A nanobody against a CENP-V/GFA domain protein from Sandarakinorhabdus

Let's begin with the surface our nanobody covers on this Sandarakinorhabdus CENP-V/GFA domain-containing protein. It is a patch of strands and adjoining loops, where greasy side chains sit alongside charged ones. Every structure and outcome here is a computer prediction, untested by experiment.

Here is the target: MAGLGNGGGMNRHGQCLCGAVRVVLAAEPAMVNMCHCADCQRRSGSPFGMAVWLAESDVAISGETRAFDHASDKGRALTNRFCPRCGSTICYTAAINPGLIAIPAGLFADPDTPPPLRSVFEERRHKWVAVPDGTVRLPRGRDG

And here is the starting nanobody: EVQLVESGGGLVQAGGSLRLSCVASGISSDFILMAWYRQPPGNERDWVATIIGERKFYADSVKGRFTVSRDNAKNTLYLQMNSLEPEDTATYYCWDFLYGIWGQGTLVTVSS

Structure prediction before any mutation:
């Protein structure tokens, strides 16, 4: 079942590692982003980050989260929210994209999660990481 | 080659209206996340409006006066600006999330 997940609902469900924080998407993700920048690698603990982006109003988050405010290499304000019990990143927002929210794709733990539409900061991609055919590939982020 | 070209700017009296267009070329109809930004003279670029799927979001300063819309058949993003104020004077840029690209901008000048 493409795009609908495996549960009893039409919505995608995700959680942090310990289960104390849960995420429900009320709409299909508008954008799935693969990112190789240093911040995304460090945030995820993975050779790259994967996040789904959608309207914040389409995301329900339950459970306690804590914010970590951070500036990107280009000085853009970012807010990460994480589970204070287990450390999982739950979501992040960027001040330049008000109303939009990113949910790490790994929170769904679901192989039916849509593939990336774009792959950014390709200049930092590990040489052995393959990117799906048809993905828009950018050497840098929003501005180049 | 993907390009965005804005048009429709100009000089308008306060209280007037303008419609900006942003034509995207070299893209498929897969664009679902686009936005308008503006850069007032001597200032940084500010967010104006975003369209994501069927949802629309607006900066507080333009809510009720500006409307963003999209014609997917023409690969065109619109910004309808009503009740213009001198503070709306800026170069307006469209932006596409998928390709991470900006247009060259179109200047709007609102005189009192």
């Amino acid at each position: 079942m493409a795009g609908l997940g495996n549960g009893g609902g039409m919505n995608r469900h995700g959680q942090c590692l310990c289960g104390a924080v849960r995420v429900v998407l009320a709409a299909e993700p508008a954008m799935v982003n693969m990112c190789h920048c240093a911040d995304c690698q460090r945030r995820s603990g993975s050779p790259f980050g994967m996040a789904v982006w959608l309207a914040e109003s389409d995301v329900a988050i339950s459970g306690e989260t804590r914010a970590f405010d951070h500036a990107s290499d280009k000085g853009r304000a970012l807010t990460n929210r994480f589970c204070p019990r287990c450390g999982s990143t739950i979501c992040y927002t960027a001040a330049i994209n008000p109303g939009l929210i990113a949910i790490p794709a790994g929170l769904f733990a679901d192989p039916d999660t849509p593939p990336p539409l774009r792959s950014v900061f390709e200049e930092r991609r590990h040489k052995w990481v393959a990117v799906p055919d048809g993905t828009v590939r950018l050497p840098r982020g929003r501005d180049g | 080659e993907v390009q965005l070209v804005e048009s429709g700017g100009g000089l308008v009296q306060a209280g007037g209206s303008l419609r900006l267009s942003c034509v995207a070329s070299g893209i498929s109809s897969d664009f679902i996340l686009m936005a308008w930004y503006r850069q007032p003279p001597g200032n940084e670029r500010d967010w104006v409006a975003t369209i994501i799927g069927e949802r629309k979001f607006y900066a507080d300063s333009v809510k009720g006066r500006f409307t963003v819309s999209r014609d997917n058949a023409k690969n065109t993003l619109y910004l309808q600006m009503n009740s213009l104020e001198p503070e709306d004077t800026a170069t307006y840029y469209c932006w596409d999330f998928l390709y991470g690209i900006w247009g060259q901008g179109t200047l709007v000048t609102v005189s009192s």

Numbering runs sequentially along each chain, without an antibody scheme. Mutations are always in the binder, and each candidate is compared with the parent sequence, the best design so far.

1. What L33N+Y99R+G100S does to predicted binding is weaken it greatly. In the parent, binder Leu33 rests against target Leu100, and binder Tyr99 against target Val136, while binder Gly100 lies near target Arg142. The candidate has no reliable pose. Putting polar groups at hydrophobic contacts may be the trouble, but we cannot separate the mutations.

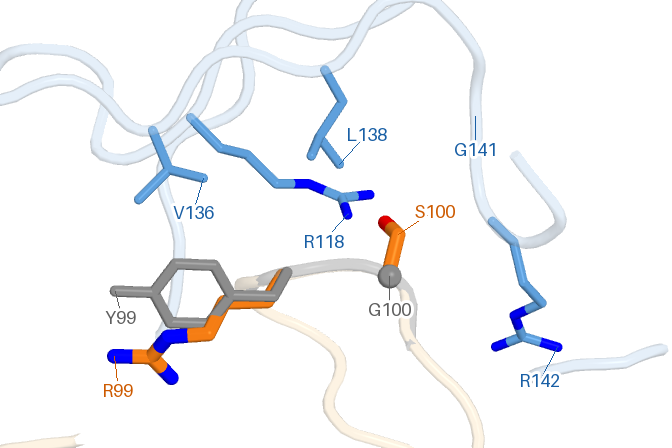
G100S and Y99R, laid onto the parent's pose near target Arg118, Val136 and Arg142, with old side chains gray, new ones orange and target residues blue. Here and below, any dashes link polar atoms that lie close in one sampled model; the text follows the consensus of the predictions, so the two can differ.

2. With R55L, the binder is predicted to hold the target less firmly. Arg55, in CDR2, forms a salt bridge with target Asp58, and with leucine the model finds no dependable pose. Presumably that carboxylate needs a polar partner. We keep the starting design.

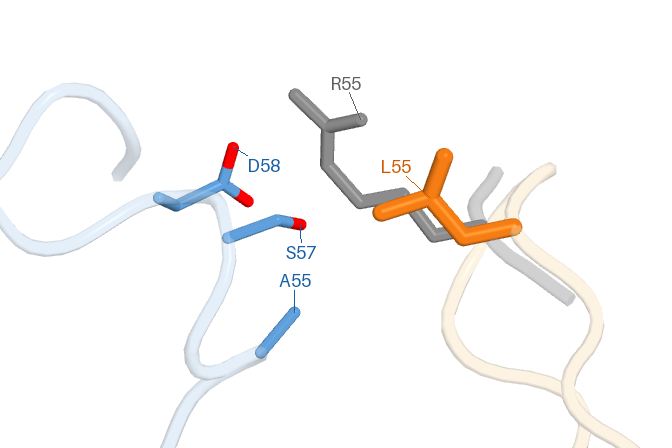
R55L beside target Ala55, Ser57 and Asp58.

3. With S29R, the binder may well bind more avidly, the model suggests. Ser29, in CDR1, has no lasting contact, whereas the longer arginine just brushes target Leu117 and Gly134. Binder Arg55 also gains contact with target Ala55. Such light touches hardly explain the gain, but this becomes our parent sequence.

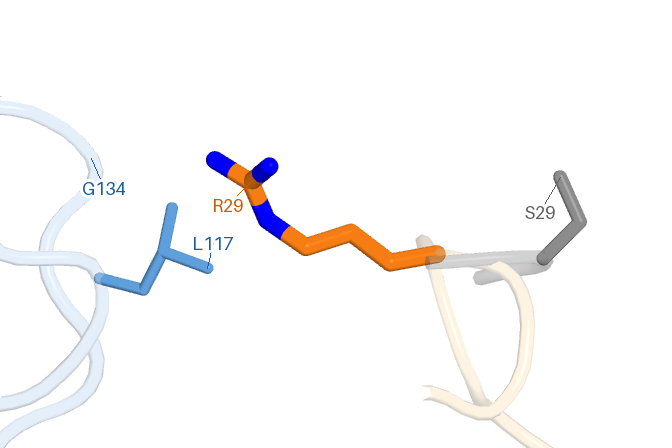
S29R near target Leu117 and Gly134.

4. The R55S mutant should, by prediction, bind more avidly than the parent. The salt bridge to target Asp58 gives way to a hydrogen bond from serine, and binder Ile52 picks up the contact with target Ala55. So a positive charge seems unnecessary: a small hydroxyl can serve the carboxylate. We carry Ser55 forward.

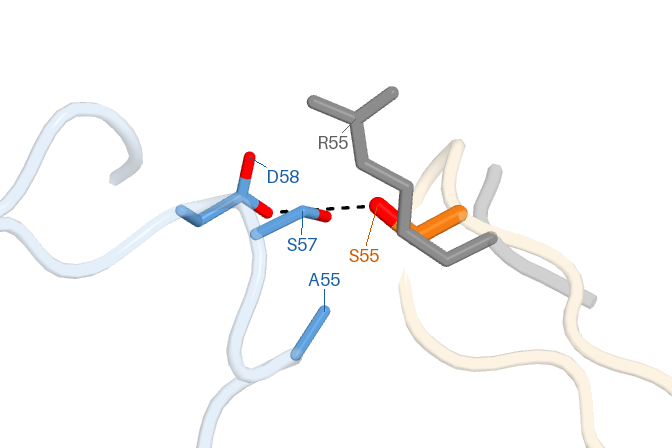
R55S beside target Ala55, Ser57 and Asp58.

5. What I32M+L33I+S55Y does to modelled binding is weaken it sharply. Both new CDR1 residues touch target Ala30, but lose their predecessors' contact with target Met31. Tyr55 still hydrogen-bonds to target Asp58, while binder Ile52 loses target Leu54. The hydrophobic fit may be disturbed, though no single mutation can be blamed.

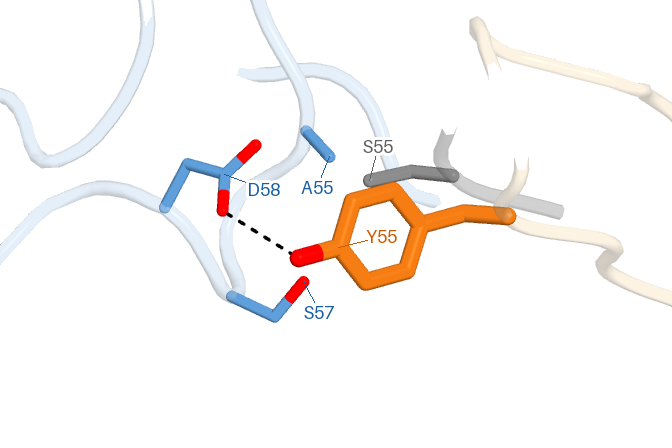
S55Y beside target Ala55, Ser57 and Asp58.

6. With F57Y+F97V+L98M, the binder is expected to hold the target far less firmly. Tyr57, in CDR2, gains a hydrogen bond to target Ser57 but gives up target Gly99 and Leu100. In CDR3, Val97 keeps the backbone hydrogen bond to target Arg118, while Met98 loses leucine's contact with that arginine. Binder Tyr37 also loses its hydrogen bond to target Arg142. The cost could come from any of these.

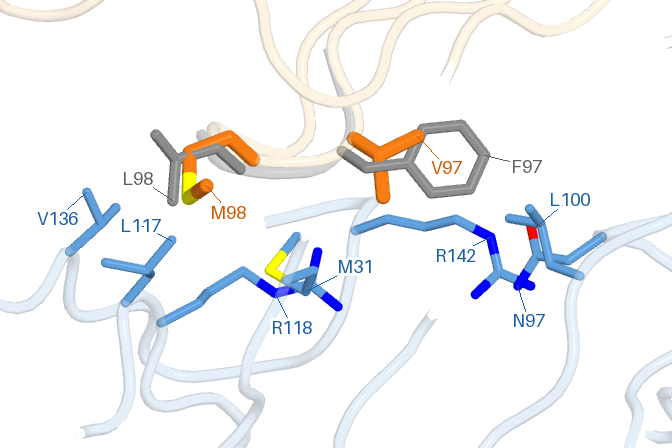
L98M and F97V among target Met31, Leu117, Arg118 and Val136.

7. With F57L, the computed binding may well be more avid. Leucine meets the same target residues as phenylalanine: Ala55, Gly99 and Leu100. The contacts therefore don't explain the improvement, though perhaps the smaller hydrophobe fits more comfortably. Leu57 joins the parent sequence.

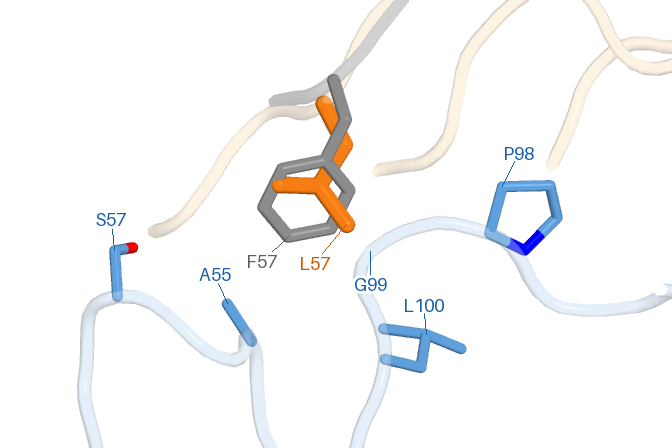
F57L against target Ala55, Gly99 and Leu100.

8. The F31M+I32N+G100D mutant is predicted to bind more avidly than the parent. Binder position 31 makes no consistent contact either way. Asn32 trades isoleucine's contact with target Met31 for a hydrogen bond to the backbone of target Ala30. Where glycine only grazed the target, Asp100 lies against target Arg142 and hydrogen-bonds to its backbone. An acid plausibly suits this arginine-rich corner, but the credit belongs to the set, and we keep all three.

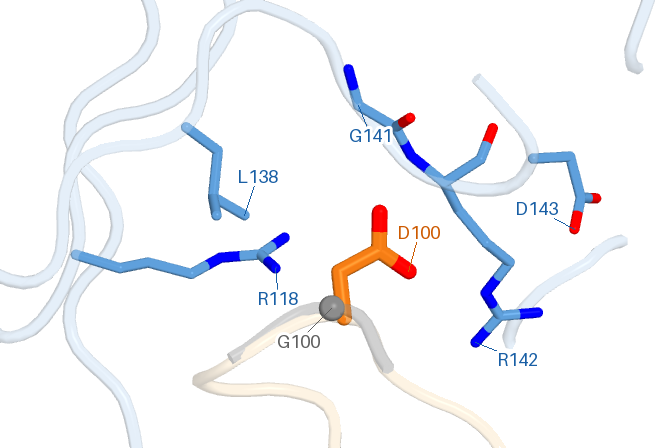
G100D near target Arg118, Leu138 and Arg142.

9. What L57N does to predicted binding is weaken it. Asparagine only skims target Ala55 and Gly99 and leaves target Leu100, which binder Thr50 now touches. Binder Asn32 also loses its hydrogen bond to the target. Since asparagine is close to leucine in size, this spot probably prefers hydrophobic character.

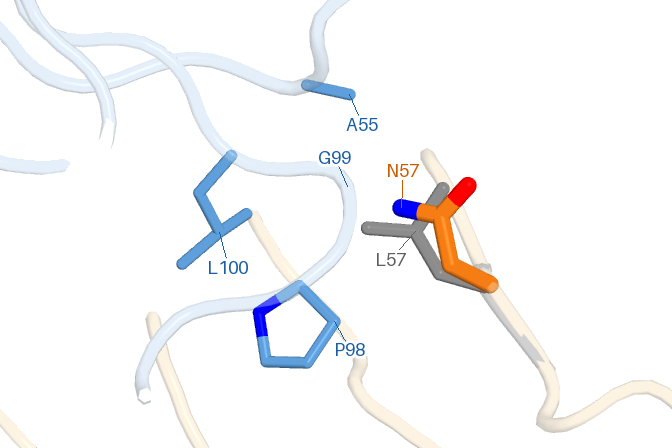
L57N near target Ala55, Gly99 and Leu100.

10. With L98W, the modelled binder holds the target less firmly. Tryptophan keeps target Met31, Leu117 and Val136 but loses Arg118. Farther away, binder Asn32, Leu33 and Leu57 each give up some packing. The large ring may be nudging the whole nanobody out of position, so Leu98 stays.

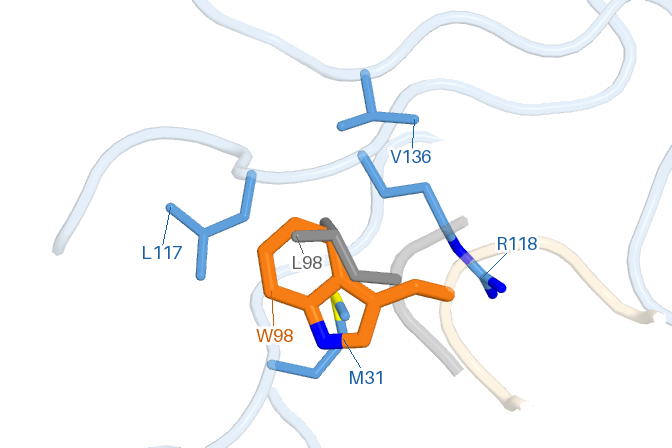
L98W among target Met31, Leu117, Arg118 and Val136.

11. With I52D, we expect the binder to bind far less avidly. Ile52, in CDR2, nestles among target Ala30, Leu54, Ala55 and Leu100. Aspartate hydrogen-bonds to the Ala55 backbone, but abandons both leucines and brings its charge close to target Asp58. Lost hydrophobic contact and repulsion likely outweigh the new bond.

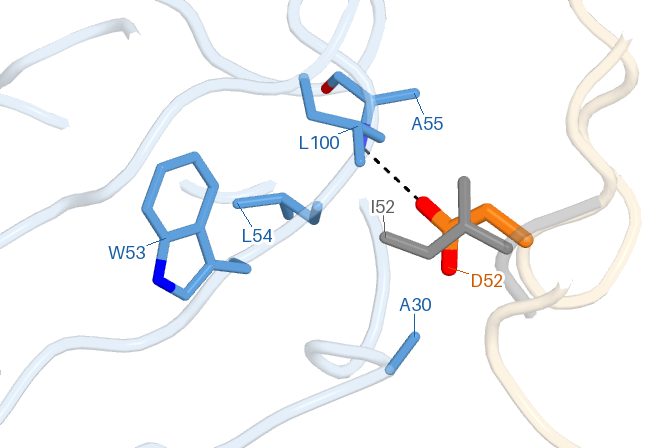
I52D among target Ala30, Leu54, Ala55 and Leu100.

12. The F97M mutant should bind much as the parent does, in the prediction. Methionine retains contact with target Met31 and the backbone hydrogen bond to target Arg118, but loses the ring's packing against Arg118 and target Trp53. Binder Arg29, by now hydrogen-bonded to the backbone of target Gly134, loses that bond, and binder Asn32 lets go of target Ala30. Evidently the ring is dispensable, but with nothing gained we keep Phe97.

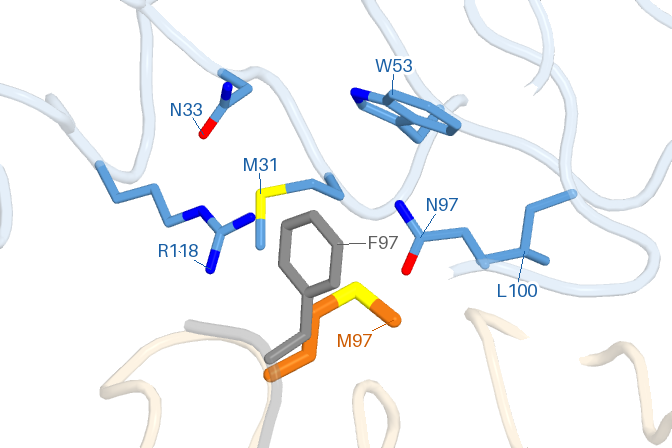
F97M near target Met31, Trp53 and Arg118.

13. What L57T+F97H+D100N does to computed binding is weaken it. Thr57 scarcely reaches the patch leucine covered. His97 leaves target Trp53 and hydrogen-bonds to target Asn33 and Arg118, while Asn100 swaps the bond to target Arg142 for bonds to Arg118 and the Gly141 backbone. These new polar links bring no net benefit. The loss echoes L57N, although position 57 isn't isolated here.

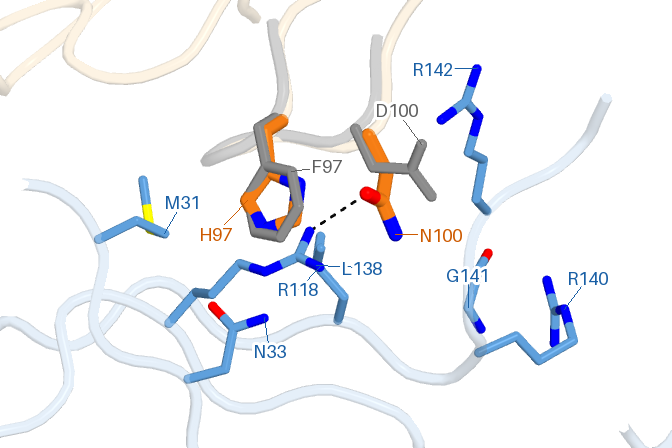
F97H and D100N near target Asn33, Arg118, Gly141 and Arg142.

14. With G53I+Y99I+D100Q, the binder is predicted to hold the target much less firmly. Ile53 presses against target Ala30, which glycine only brushed, and Ile99 keeps target Val136. Gln100 spreads to target Arg118, Leu138 and Gly141 while still bonding to Arg142. Meanwhile, binder Arg29 and Asn32 lose their hydrogen bonds to the target backbone. Crowding near Ala30 or the missing negative charge could be responsible.

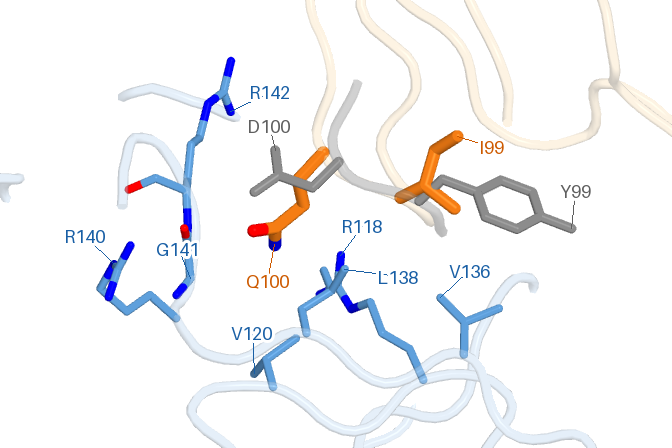
D100Q and Y99I near target Arg118, Val136, Leu138 and Arg142.

15. With L98T, the binder may well bind about as before, according to the model. Threonine keeps only target Val136, giving up Met31, Leu117 and Arg118, while binder Arg29 also settles against Val136. The contacts don't explain why this costs so little, but position 98 apparently accepts shrinking better than enlargement. The parent stands.

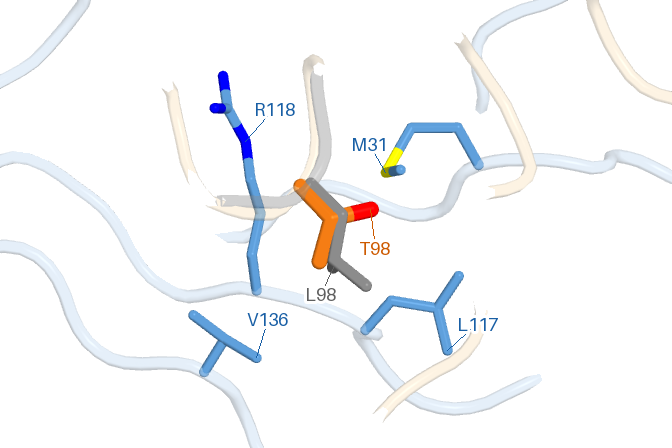
L98T near target Met31, Leu117, Arg118 and Val136.

16. The S55T mutant is expected to bind about as well as the parent. Threonine preserves the hydrogen bond to target Asp58 and adds contact with target Ala55, while binder Leu57 slips off target Leu100. Either small hydroxyl seems adequate, and we stay with serine.

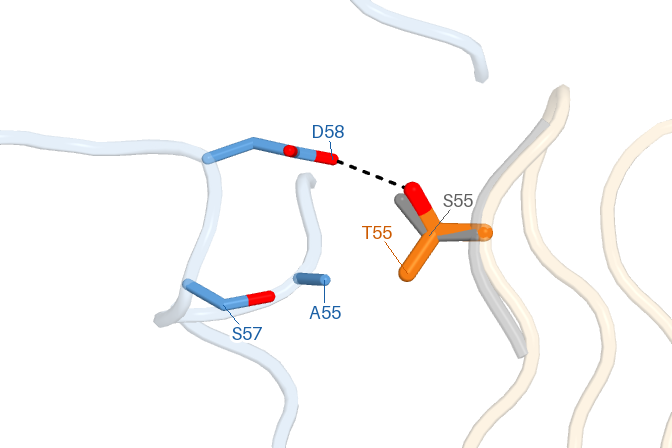
S55T beside target Ala55, Ser57 and Asp58.

17. What R29K+T50S+F97R does to predicted binding is weaken it. Lys29 keeps the bond to target Gly134 and adds Val136, while Ser50 loses threonine's faint touch on target Leu100. Arg97 retains the backbone bond to target Arg118 but sheds the ring's packing, and binder Asn32 and Ile52 leave target Ala30. A positive charge beside Arg118 is a plausible culprit, though untested alone.

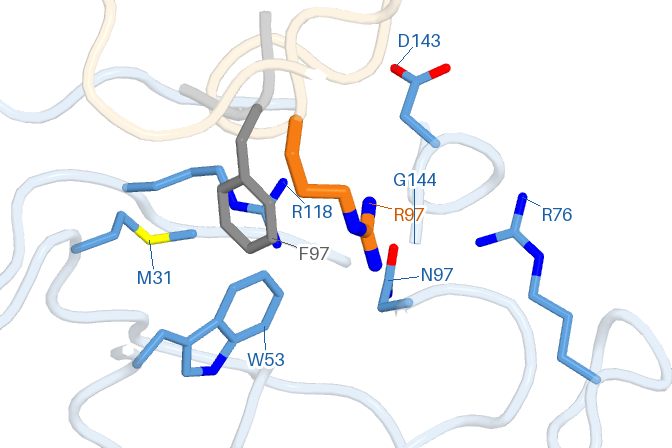
F97R near target Met31, Trp53 and Arg118.

Our best design, then, is candidate 8, carrying S29R+F31M+I32N+R55S+F57L+G100D. It has a confidently modelled interface and is predicted to bind far better than the starting nanobody.

Here is its sequence: EVQLVESGGGLVQAGGSLRLSCVASGISRDMNLMAWYRQPPGNERDWVATIIGESKLYADSVKGRFTVSRDNAKNTLYLQMNSLEPEDTATYYCWDFLYDIWGQGTLVTVSS

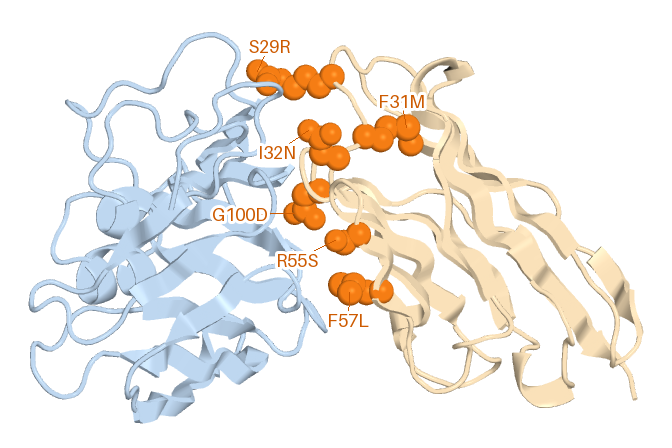
The final complex, with the target pale blue, the binder pale orange and side chains that differ from the start as orange spheres.

So what does this target want? The predictions favor hydrophobic side chains around target Leu100, above all binder Ile52 and Leu57, with Leu33 alongside. They favor phenylalanine or methionine at binder position 97, against target Met31, and leucine or threonine at 98, which joins Tyr99 at target Val136. Binder Tyr37, Trp47 and Trp95 also contribute contacts, but are never varied.

Around those contacts, the predictions favor a small hydroxyl at binder position 55 for target Asp58, and arginine at 29, reaching toward the backbone of target Gly134. Binder Asn32 and Asp100 bond to the backbones of target Ala30 and Arg142, though their benefit is seen only as part of a set. The things to avoid, as modelled, are an acid at binder position 52, leucine at 55, a small polar residue at 57 and a bulky ring at 98.